Side-chain edits in a minibinder against a cyanobacterial restriction endonuclease domain

The target was a restriction endonuclease domain-containing protein from Cyanophyceae, and the binder was a 94-residue minibinder.

Target sequence: MQPNERGHYPIPPLSVELGLWQGSYLNNPEQLWLRWWDLDGNLLLVGKEEAQLQRLRAEQAEHKAAQLAARLREMGIDPDTID

Starting binder sequence: SYVLREFTVDISRLSEEDKREIREILRLIRDVLPLIGKALTNVVIEAESFEEGEDTVTMTVRLPAGVNVPEASFENLFRRLGLPAPIEIREVPQ

Predicted starting complex, target first:
């Protein structure tokens, strides 16, 4: 049995493909994950992945703001006055 | 190196018809796993054990240490198929 052109193994009775996905799932380090795709090749996400993406975007924005504030203080500028 | 991950699927809340269906699906997944390991990654992925009880199906999967499974992945698949069943995953000590 051969994988398809995406490198996945289709399981037509289930209307999915099974394969390995390389990436960072939630807070885990980048590695290989055994995951599902639909028959069109779209990765089947879990609801926690959507929620985690929202949290990561918020944390990145907070981290960048904190780094900027720290650099402004090193320059003698109060970051609270730059709003 | 490799790890063992035990999947315990609680089918107690499914009808007898749905229990038969989810057992057939789990057997199909069991049978596909070694094809994935050989065809996609040239590593071993396989079910070390597969035990069907009246209200559970337990499958222990051998995976390379660098390969993992999202905890909700199988539950979401079964929900998508109309066969909701809680799944507990634990790493089996070796």
């Amino acid at each position: 049995m051969q994988p398809n052109e995406r490198g996945h193994y289709p399981i037509p009775p289930l209307s999915v493909e099974l394969g390995l996905w390389q990436g960072s799932y939630l807070n885990n380090p980048e590695q290989l994950w055994l995951r599902w795709w639909d028959l069109d090749g779209n990765l089947l996400l879990v609801g926690k992945e959507e929620a985690q993406l929202q949290r990561l975007r918020a944390e990145q924005a907070e981290h960048k703001a904190a780094q900027l504030a720290a650099r402004l203080r090193e320059m003698g500028i109060d970051p609270d006055t730059i709003d | 190196s490799y790890v063992l991950r035990e999947f315990t699927v609680d089918i107690s809340r499914l009808s007898e018809e749905d229990k038969r269906e989810i057992r057939e699906i789990l057997r199909l997944i069991r049978d596909v796993l070694p094809l994935i390991g050989k065809a996609l990654t040239n590593v071993v992925i396989e079910a070390e054990s597969f035990e069907e009880g009246e209200d559970t199906v337990t499958m222990t999967v051998r995976l390379p240490a660098g390969v993992n499974v999202p905890e909700a992945s199988f539950e979401n698949l079964f929900r998508r198929l109309g066969l909701p069943a809680p799944i507990e995953i634990r790493e089996v000590p070796q």

The site was a largely hydrophobic surface comprising the target strand from Q31 to W36, a neighbouring stretch from Y9 to L20, and a loop from L44 to V46. The binder met it with two helices and adjoining loops. All structures and all effects on binding were computed, not measured. Each step edited the template, meaning the best binder so far.

Step 1 made the edit N68->Q in a binder loop, where N68 lay against target W33 and shared backbone hydrogen bonds with target L32 and L34. With this edit, the binder was predicted to bind less tightly. Q68 kept those contacts and added a hydrogen bond to target Q31, so the contacts did not explain the decline.

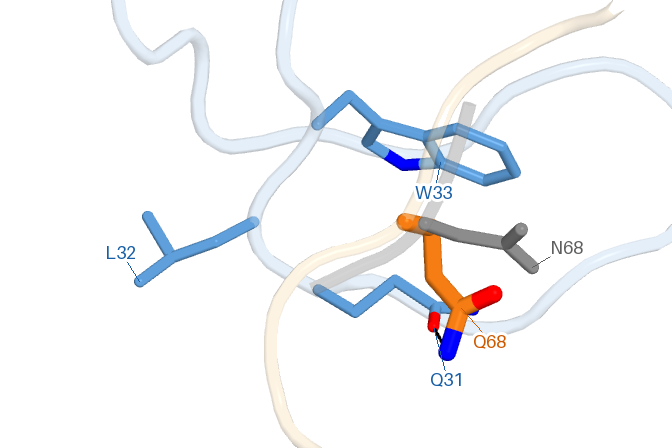
N68->Q beside target Q31, L32 and W33, with the old side chain in gray, the new one in orange and target residues in blue. Only one of the repeated predictions is pictured each time, with dashes for its possible hydrogen bonds; the text follows the consensus of the predictions, so the two can differ.

Step 2 combined L35->I in the first helix with F74->L and L77->F in the second. Binder L35 had touched target Y9, F74 had touched W36, and L77 had touched V16 and W36. Predicted binding fell sharply. I35 additionally reached target M1 and F77 reached L14, but binder L28 and R80 lost packing against target I11 and L44, respectively. No single edit could be blamed.

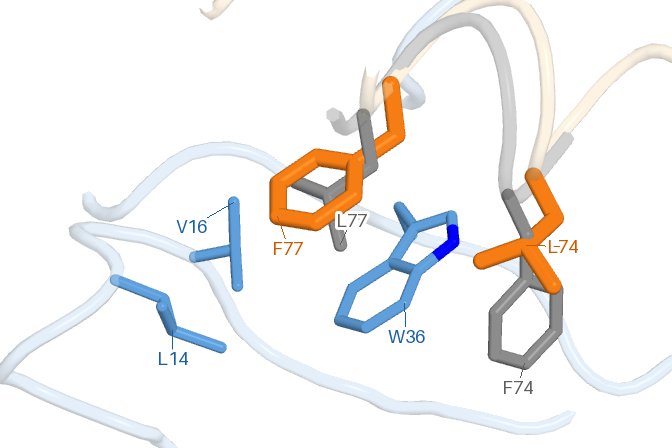
L77->F and F74->L with target L14, V16 and W36.

Step 3 introduced S73->Y in the second helix, where serine only grazed target W36 and V46. The resulting binder was expected to grip less firmly than the template. Y73 lay against target L34, R35 and W36, with a backbone hydrogen bond to W36. Despite the added contact, the ring may have been too bulky for the helix to sit comfortably.

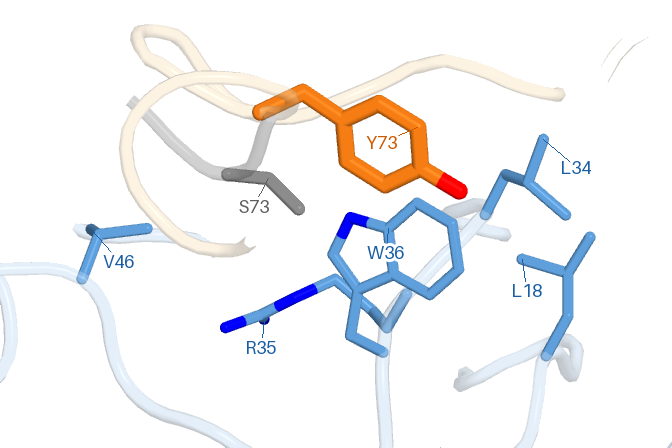
S73->Y among target L18, L34, R35, W36 and V46.

Step 4 made the edit A72->E in the second helix, where alanine rested on target V46. Predicted affinity increased, and this variant became the template. E72 retained V46, lay along target K48 and hydrogen-bonded to the backbone of G47 and K48. A carboxylate accepting bonds from backbone amides at the start of a target helix was a plausible source of the gain.

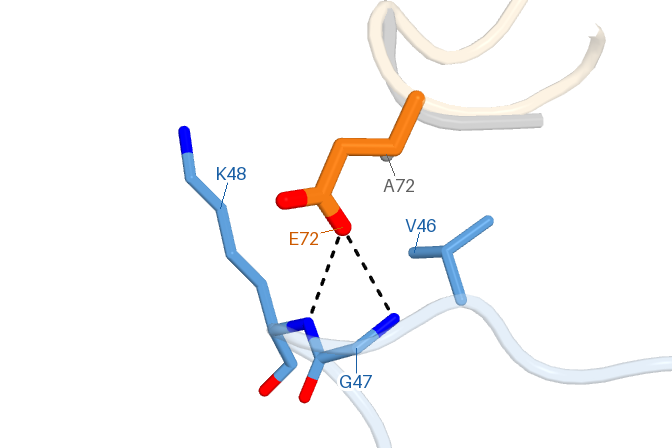
A72->E with target V46, G47 and K48.

Step 5 combined L35->M, S73->T and L77->F. In the template, L35 touched target Y9, S73 hydrogen-bonded to W36, and L77 touched V16 and W36. The modelled binder held about as tightly, and the template was retained. M35 added target M1, T73 added V46 and F77 added L14, while several first-helix contacts disappeared. Gains and losses may have cancelled, but F77 could evidently be accommodated in this combination.

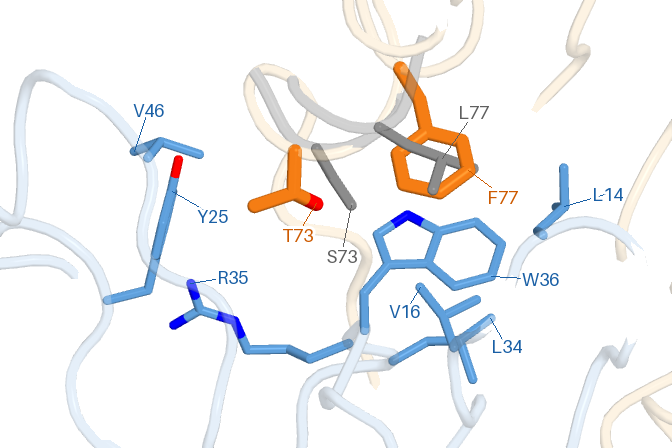
S73->T and L77->F near target L14, V16, W36 and V46.

Step 6 applied L28->E to a first-helix leucine that contacted target I11 and P13. Computed binding went down. E28 kept only I11, and binder S73 lost its hydrogen bond to target W36. Placing a charge against this nonpolar patch probably cost both packing and the energy of shedding water.

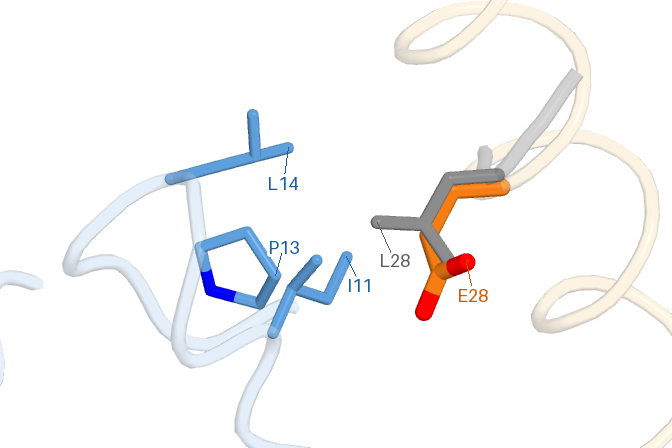
L28->E facing target I11, P13 and L14.

Step 7 combined I25->V, L35->H and E71->Y. Binder I25 had touched target L14, L35 had touched Y9, and E71 had a hydrogen bond to Y25 and a salt bridge to K48. The predicted grip was about as firm as before, and the template stayed. V25 kept L14, H35 added target M1 and a backbone hydrogen bond to Y9, and Y71 merely brushed target Y25. The salt bridge was apparently dispensable, or its loss was offset.

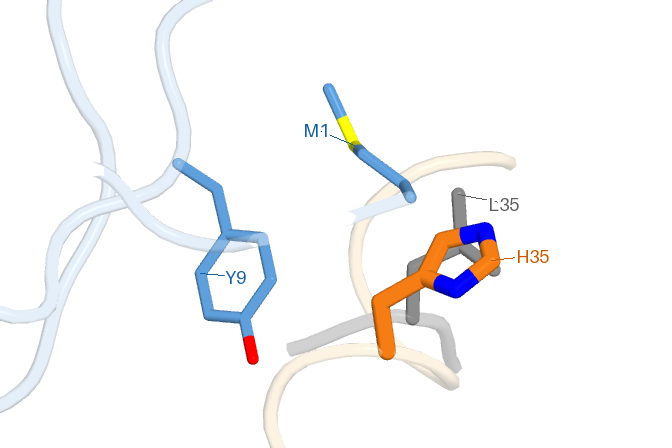
L35->H beside target M1 and Y9.

Step 8 combined L40->A, in the loop after the first helix, with S73->R and L77->V. L40 had grazed target L20, S73 had hydrogen-bonded to W36, and L77 had touched V16 and W36. Predicted affinity decreased greatly. A40 contacted target L20 and V77 added L14, but R73 lay on W36 without the hydrogen bond, and binder E72 lost hold of target K48. Bulk at 73 was again a possible cause, though not an isolated one.

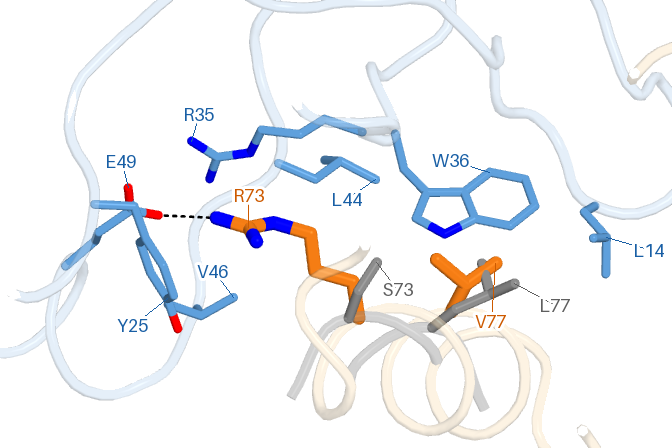
S73->R and L77->V near target L14, R35, W36 and V46.

Step 9 combined V69->Y, L77->M and L81->W. Loop residue V69 had rested on target L34, L77 on V16 and W36, and second-helix L81 on L14. With these edits, the modelled binder bound less tightly. Y69 made only glancing contact with target W33 and L34, M77 exchanged V16 for L44, and W81 stayed on L14. Looser packing at L34 and V16 may have contributed.

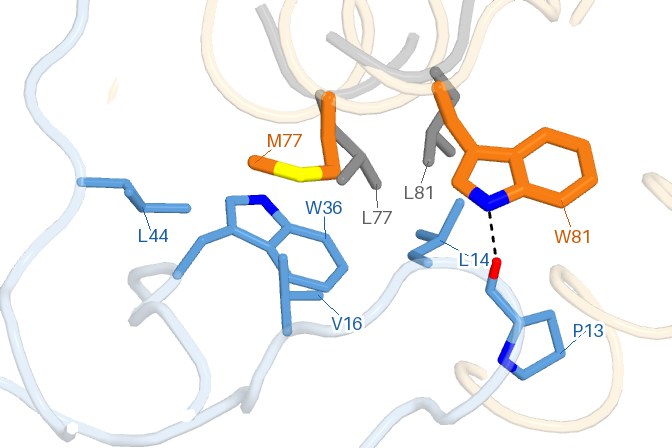
L77->M and L81->W with target P13, L14, V16, W36 and L44.

Step 10 combined N68->W, V69->I and L81->W. N68 had paired with the target strand at L32 and L34, V69 had touched L34, and L81 had touched L14. Predicted binding dropped steeply. Those contacts survived and W68 hydrogen-bonded to target Q31, but binder L28, E72 and N76 each lost an interaction. The larger side chains may have shifted the binder on its site.

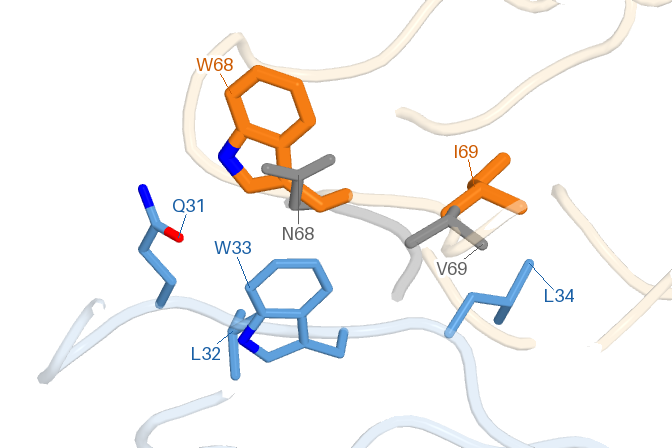
N68->W and V69->I along target Q31, L32, W33 and L34.

Step 11 introduced F74->Q, replacing a ring that lay against target W36. The edit yielded a weaker predicted grip. Q74 still touched W36 and hydrogen-bonded to it, but binder S73 lost its own bond to W36, and L77 left target V16. A flexible amide probably supported this hydrophobic cluster less well than phenylalanine.

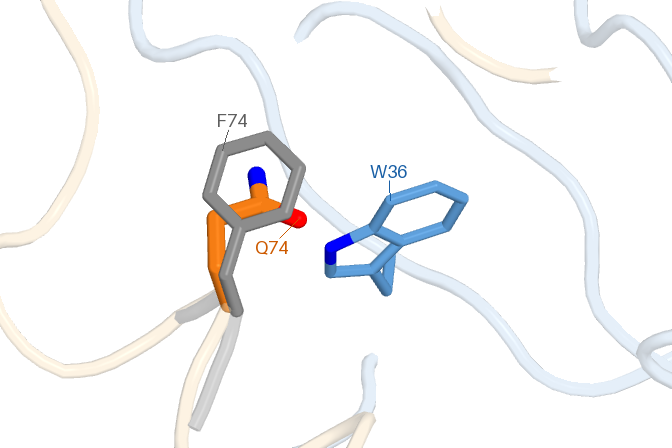
F74->Q against target W36.

Step 12 made the edit A39->W at the end of the first helix, where alanine had no stable target contact. Computed affinity roughly matched that of the template, which was kept. W39 reached target Q2, P3 and Y9. Packing against the possibly mobile N-terminus seemed to be worth little.

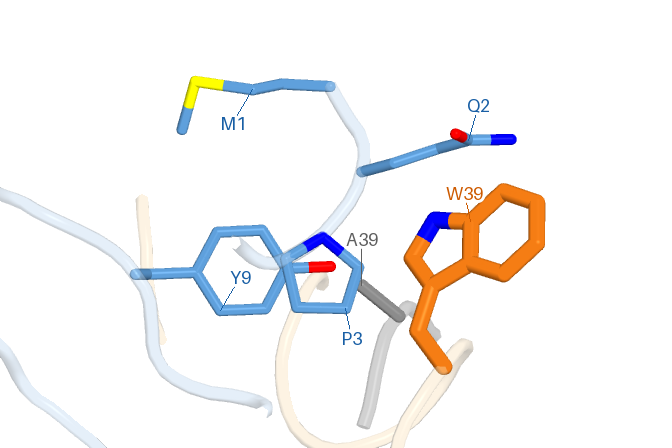
A39->W near target M1, Q2, P3 and Y9.

Step 13 applied G66->W to a loop glycine that shared a backbone hydrogen bond with target L32. With this edit, the binder was expected to bind less tightly. W66 leaned on L32 without that bond, and binder V67 lost contact with L32, although N68 gained hydrogen bonds. Glycine's conformational freedom probably helped the loop align with the target strand.

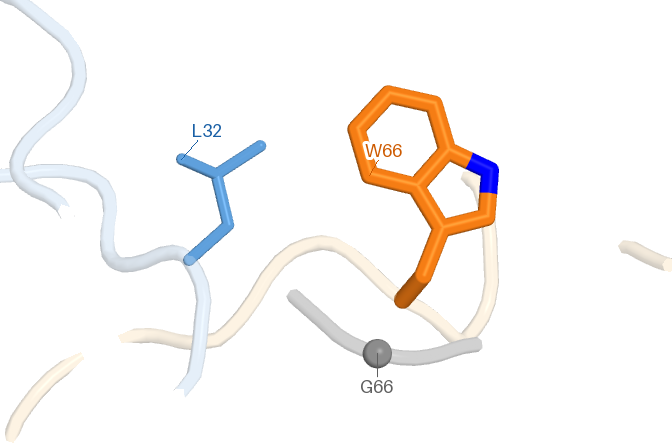
G66->W beside target L32.

Step 14 combined R5->K, L40->I and E72->A. R5, in the binder's first strand, had no lasting target contact, L40 grazed target L20, and E72 engaged V46, G47 and K48. Predicted binding stayed about flat, and the template kept E72. K5 remained off the interface, I40 settled on target L20, and A72 retained only V46. Either the other edits compensated, or the glutamate mattered less than step 4 had suggested.

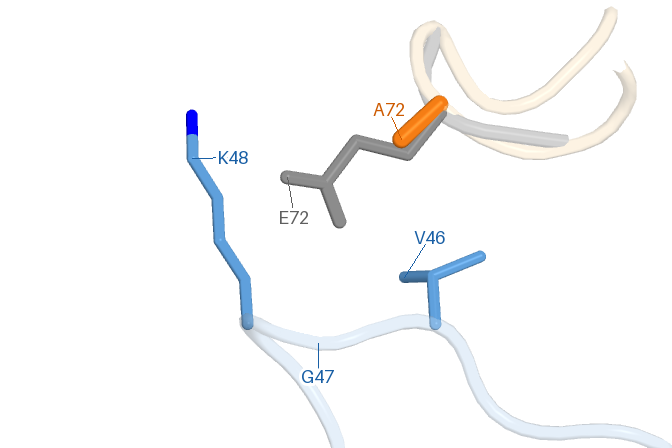
E72->A with target V46, G47 and K48.

Step 15 combined A39->Q, P70->D and L77->P. A39 lacked a stable contact, loop residue P70 lay against target Y25, W33 and R35, and L77 touched V16 and W36. The resulting binder was predicted to grip more firmly and became the template. Q39 hydrogen-bonded to the backbone of target G7, D70 hydrogen-bonded to Y25 and touched L26, and P77 contacted L14, V16 and W36. Proline often strains a helix, but here its compact ring may have fitted the hydrophobic patch. The gain could be credited only to the three edits together.

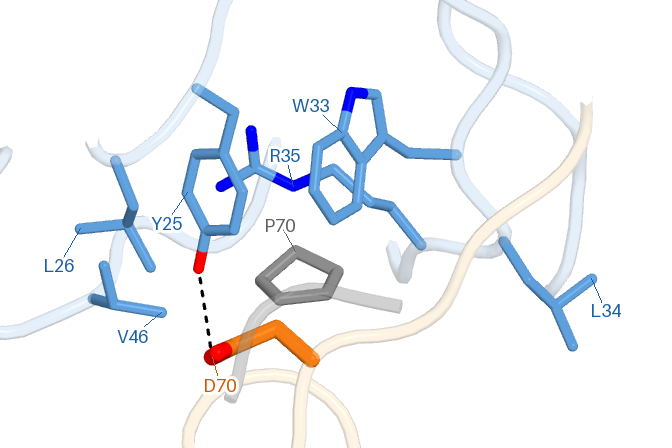
P70->D near target Y25, L26, W33 and R35.

Step 16 combined L40->F, S73->G and F78->Y. L40 now touched target L20 and L32, S73 had a backbone hydrogen bond to W36, and second-helix F78 touched L14. Modelled affinity decreased. All these contacts persisted, so they offered no explanation, although glycine may have loosened the helix.

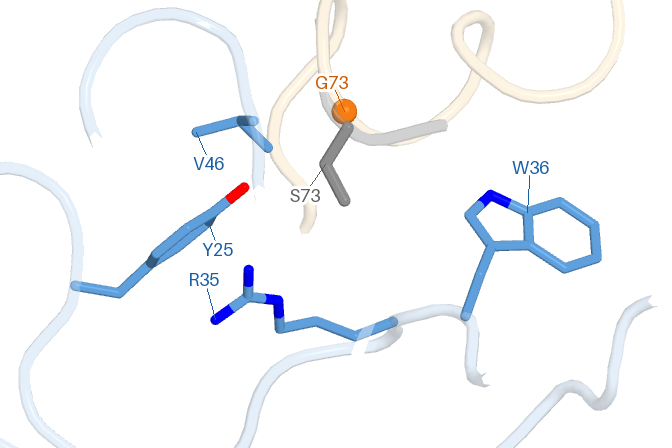
S73->G near target Y25, R35, W36 and V46.

Step 17 combined L33->M, V69->M and P77->L. First-helix L33 and loop V69 both touched target L34, while P77 touched L14, V16 and W36. With these edits, predicted binding was less tight. M69 kept target L34, but M33 lost it and L77 no longer reached L14. This was consistent with a benefit from proline, but the methionines could equally have been responsible.

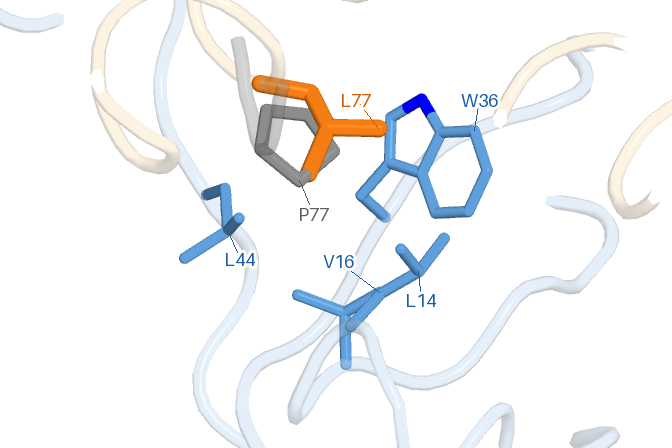
P77->L with target L14, V16, W36 and L44.

Step 18 combined I36->V, F74->H and L81->F. First-helix I36 contacted target Y9, L18, L20 and L34, F74 contacted W36, and L81 contacted L14. Computed binding went down substantially. V36 lost target L18 and L34, H74 moved from W36 to L45 and V46, and F81 scarcely reached L14. Weakening several hydrophobic contacts at once was the likely cause.

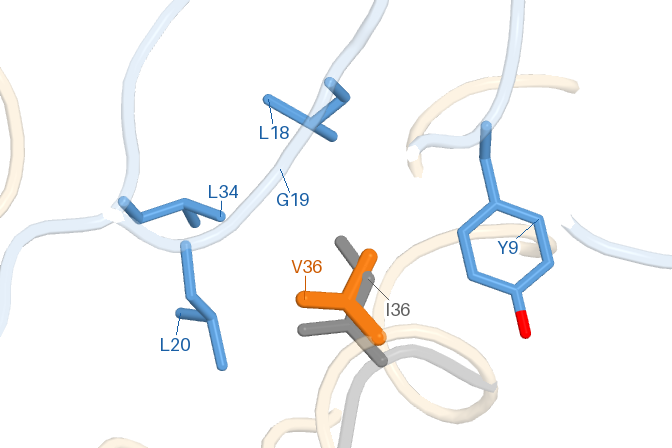
I36->V among target Y9, L18, L20 and L34.

Step 19 combined I25->F, L35->I and S73->Y. I25 had touched target P13 and L14, L35 had touched Y9, and S73 had a backbone hydrogen bond to W36. The predicted grip was far weaker. F25 kept its partners, I35 spread onto the target's N-terminus, and Y73 hydrogen-bonded to target R35 and E49. However, binder G66 and F74 lost backbone hydrogen bonds to the target. As in step 3, tyrosine may have disturbed the fit, though here it was not tested alone.

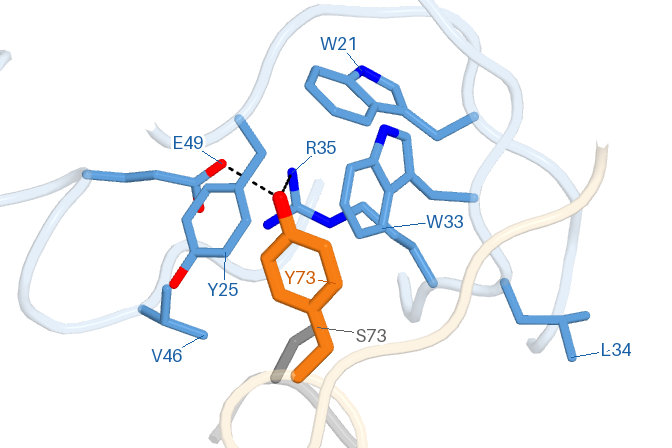
S73->Y among target Y25, W33, R35, V46 and E49.

The best design overall was that of step 15, carrying A39->Q, P70->D, A72->E and L77->P. It was predicted to bind far better than the starting binder, with a confidently modelled interface.

Final binder sequence: SYVLREFTVDISRLSEEDKREIREILRLIRDVLPLIGKQLTNVVIEAESFEEGEDTVTMTVRLPAGVNVDEESFENPFRRLGLPAPIEIREVPQ

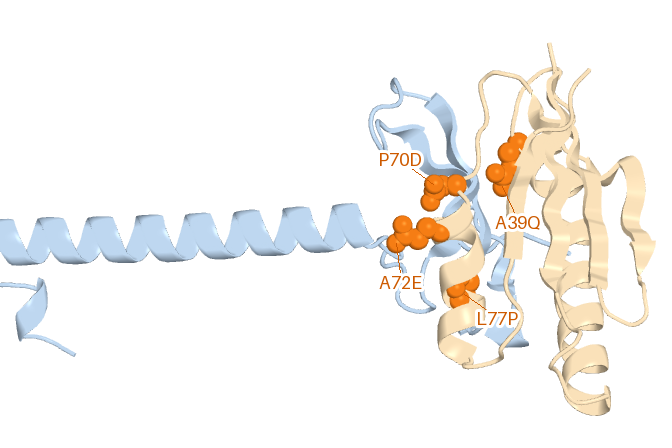
The final complex, with the target in pale blue, the binder in pale orange and side chains that differ from the start as orange spheres.

Overall, the predictions favored a hydrophobic centre, with binder I25, L28, F78 and L81 around target I11, P13 and L14, binder I36 against target Y9, L18, L20 and L34, and binder F74 and P77 on target W36. They also favored backbone pairing with target L32 and L34 through a loop retaining G66 and N68, and a small residue, serine or possibly threonine, at binder position 73. At the rim, the best design offered hydrogen bonds from Q39, D70 and E72 to target G7, Y25 and G47, respectively, although only E72 was tested alone. The predictions disfavored glutamate at 28, glutamine at 74 and larger side chains at 66, 68 and 73. Extra contacts were a poor guide to predicted affinity, particularly when existing packing or backbone hydrogen bonds were lost in exchange.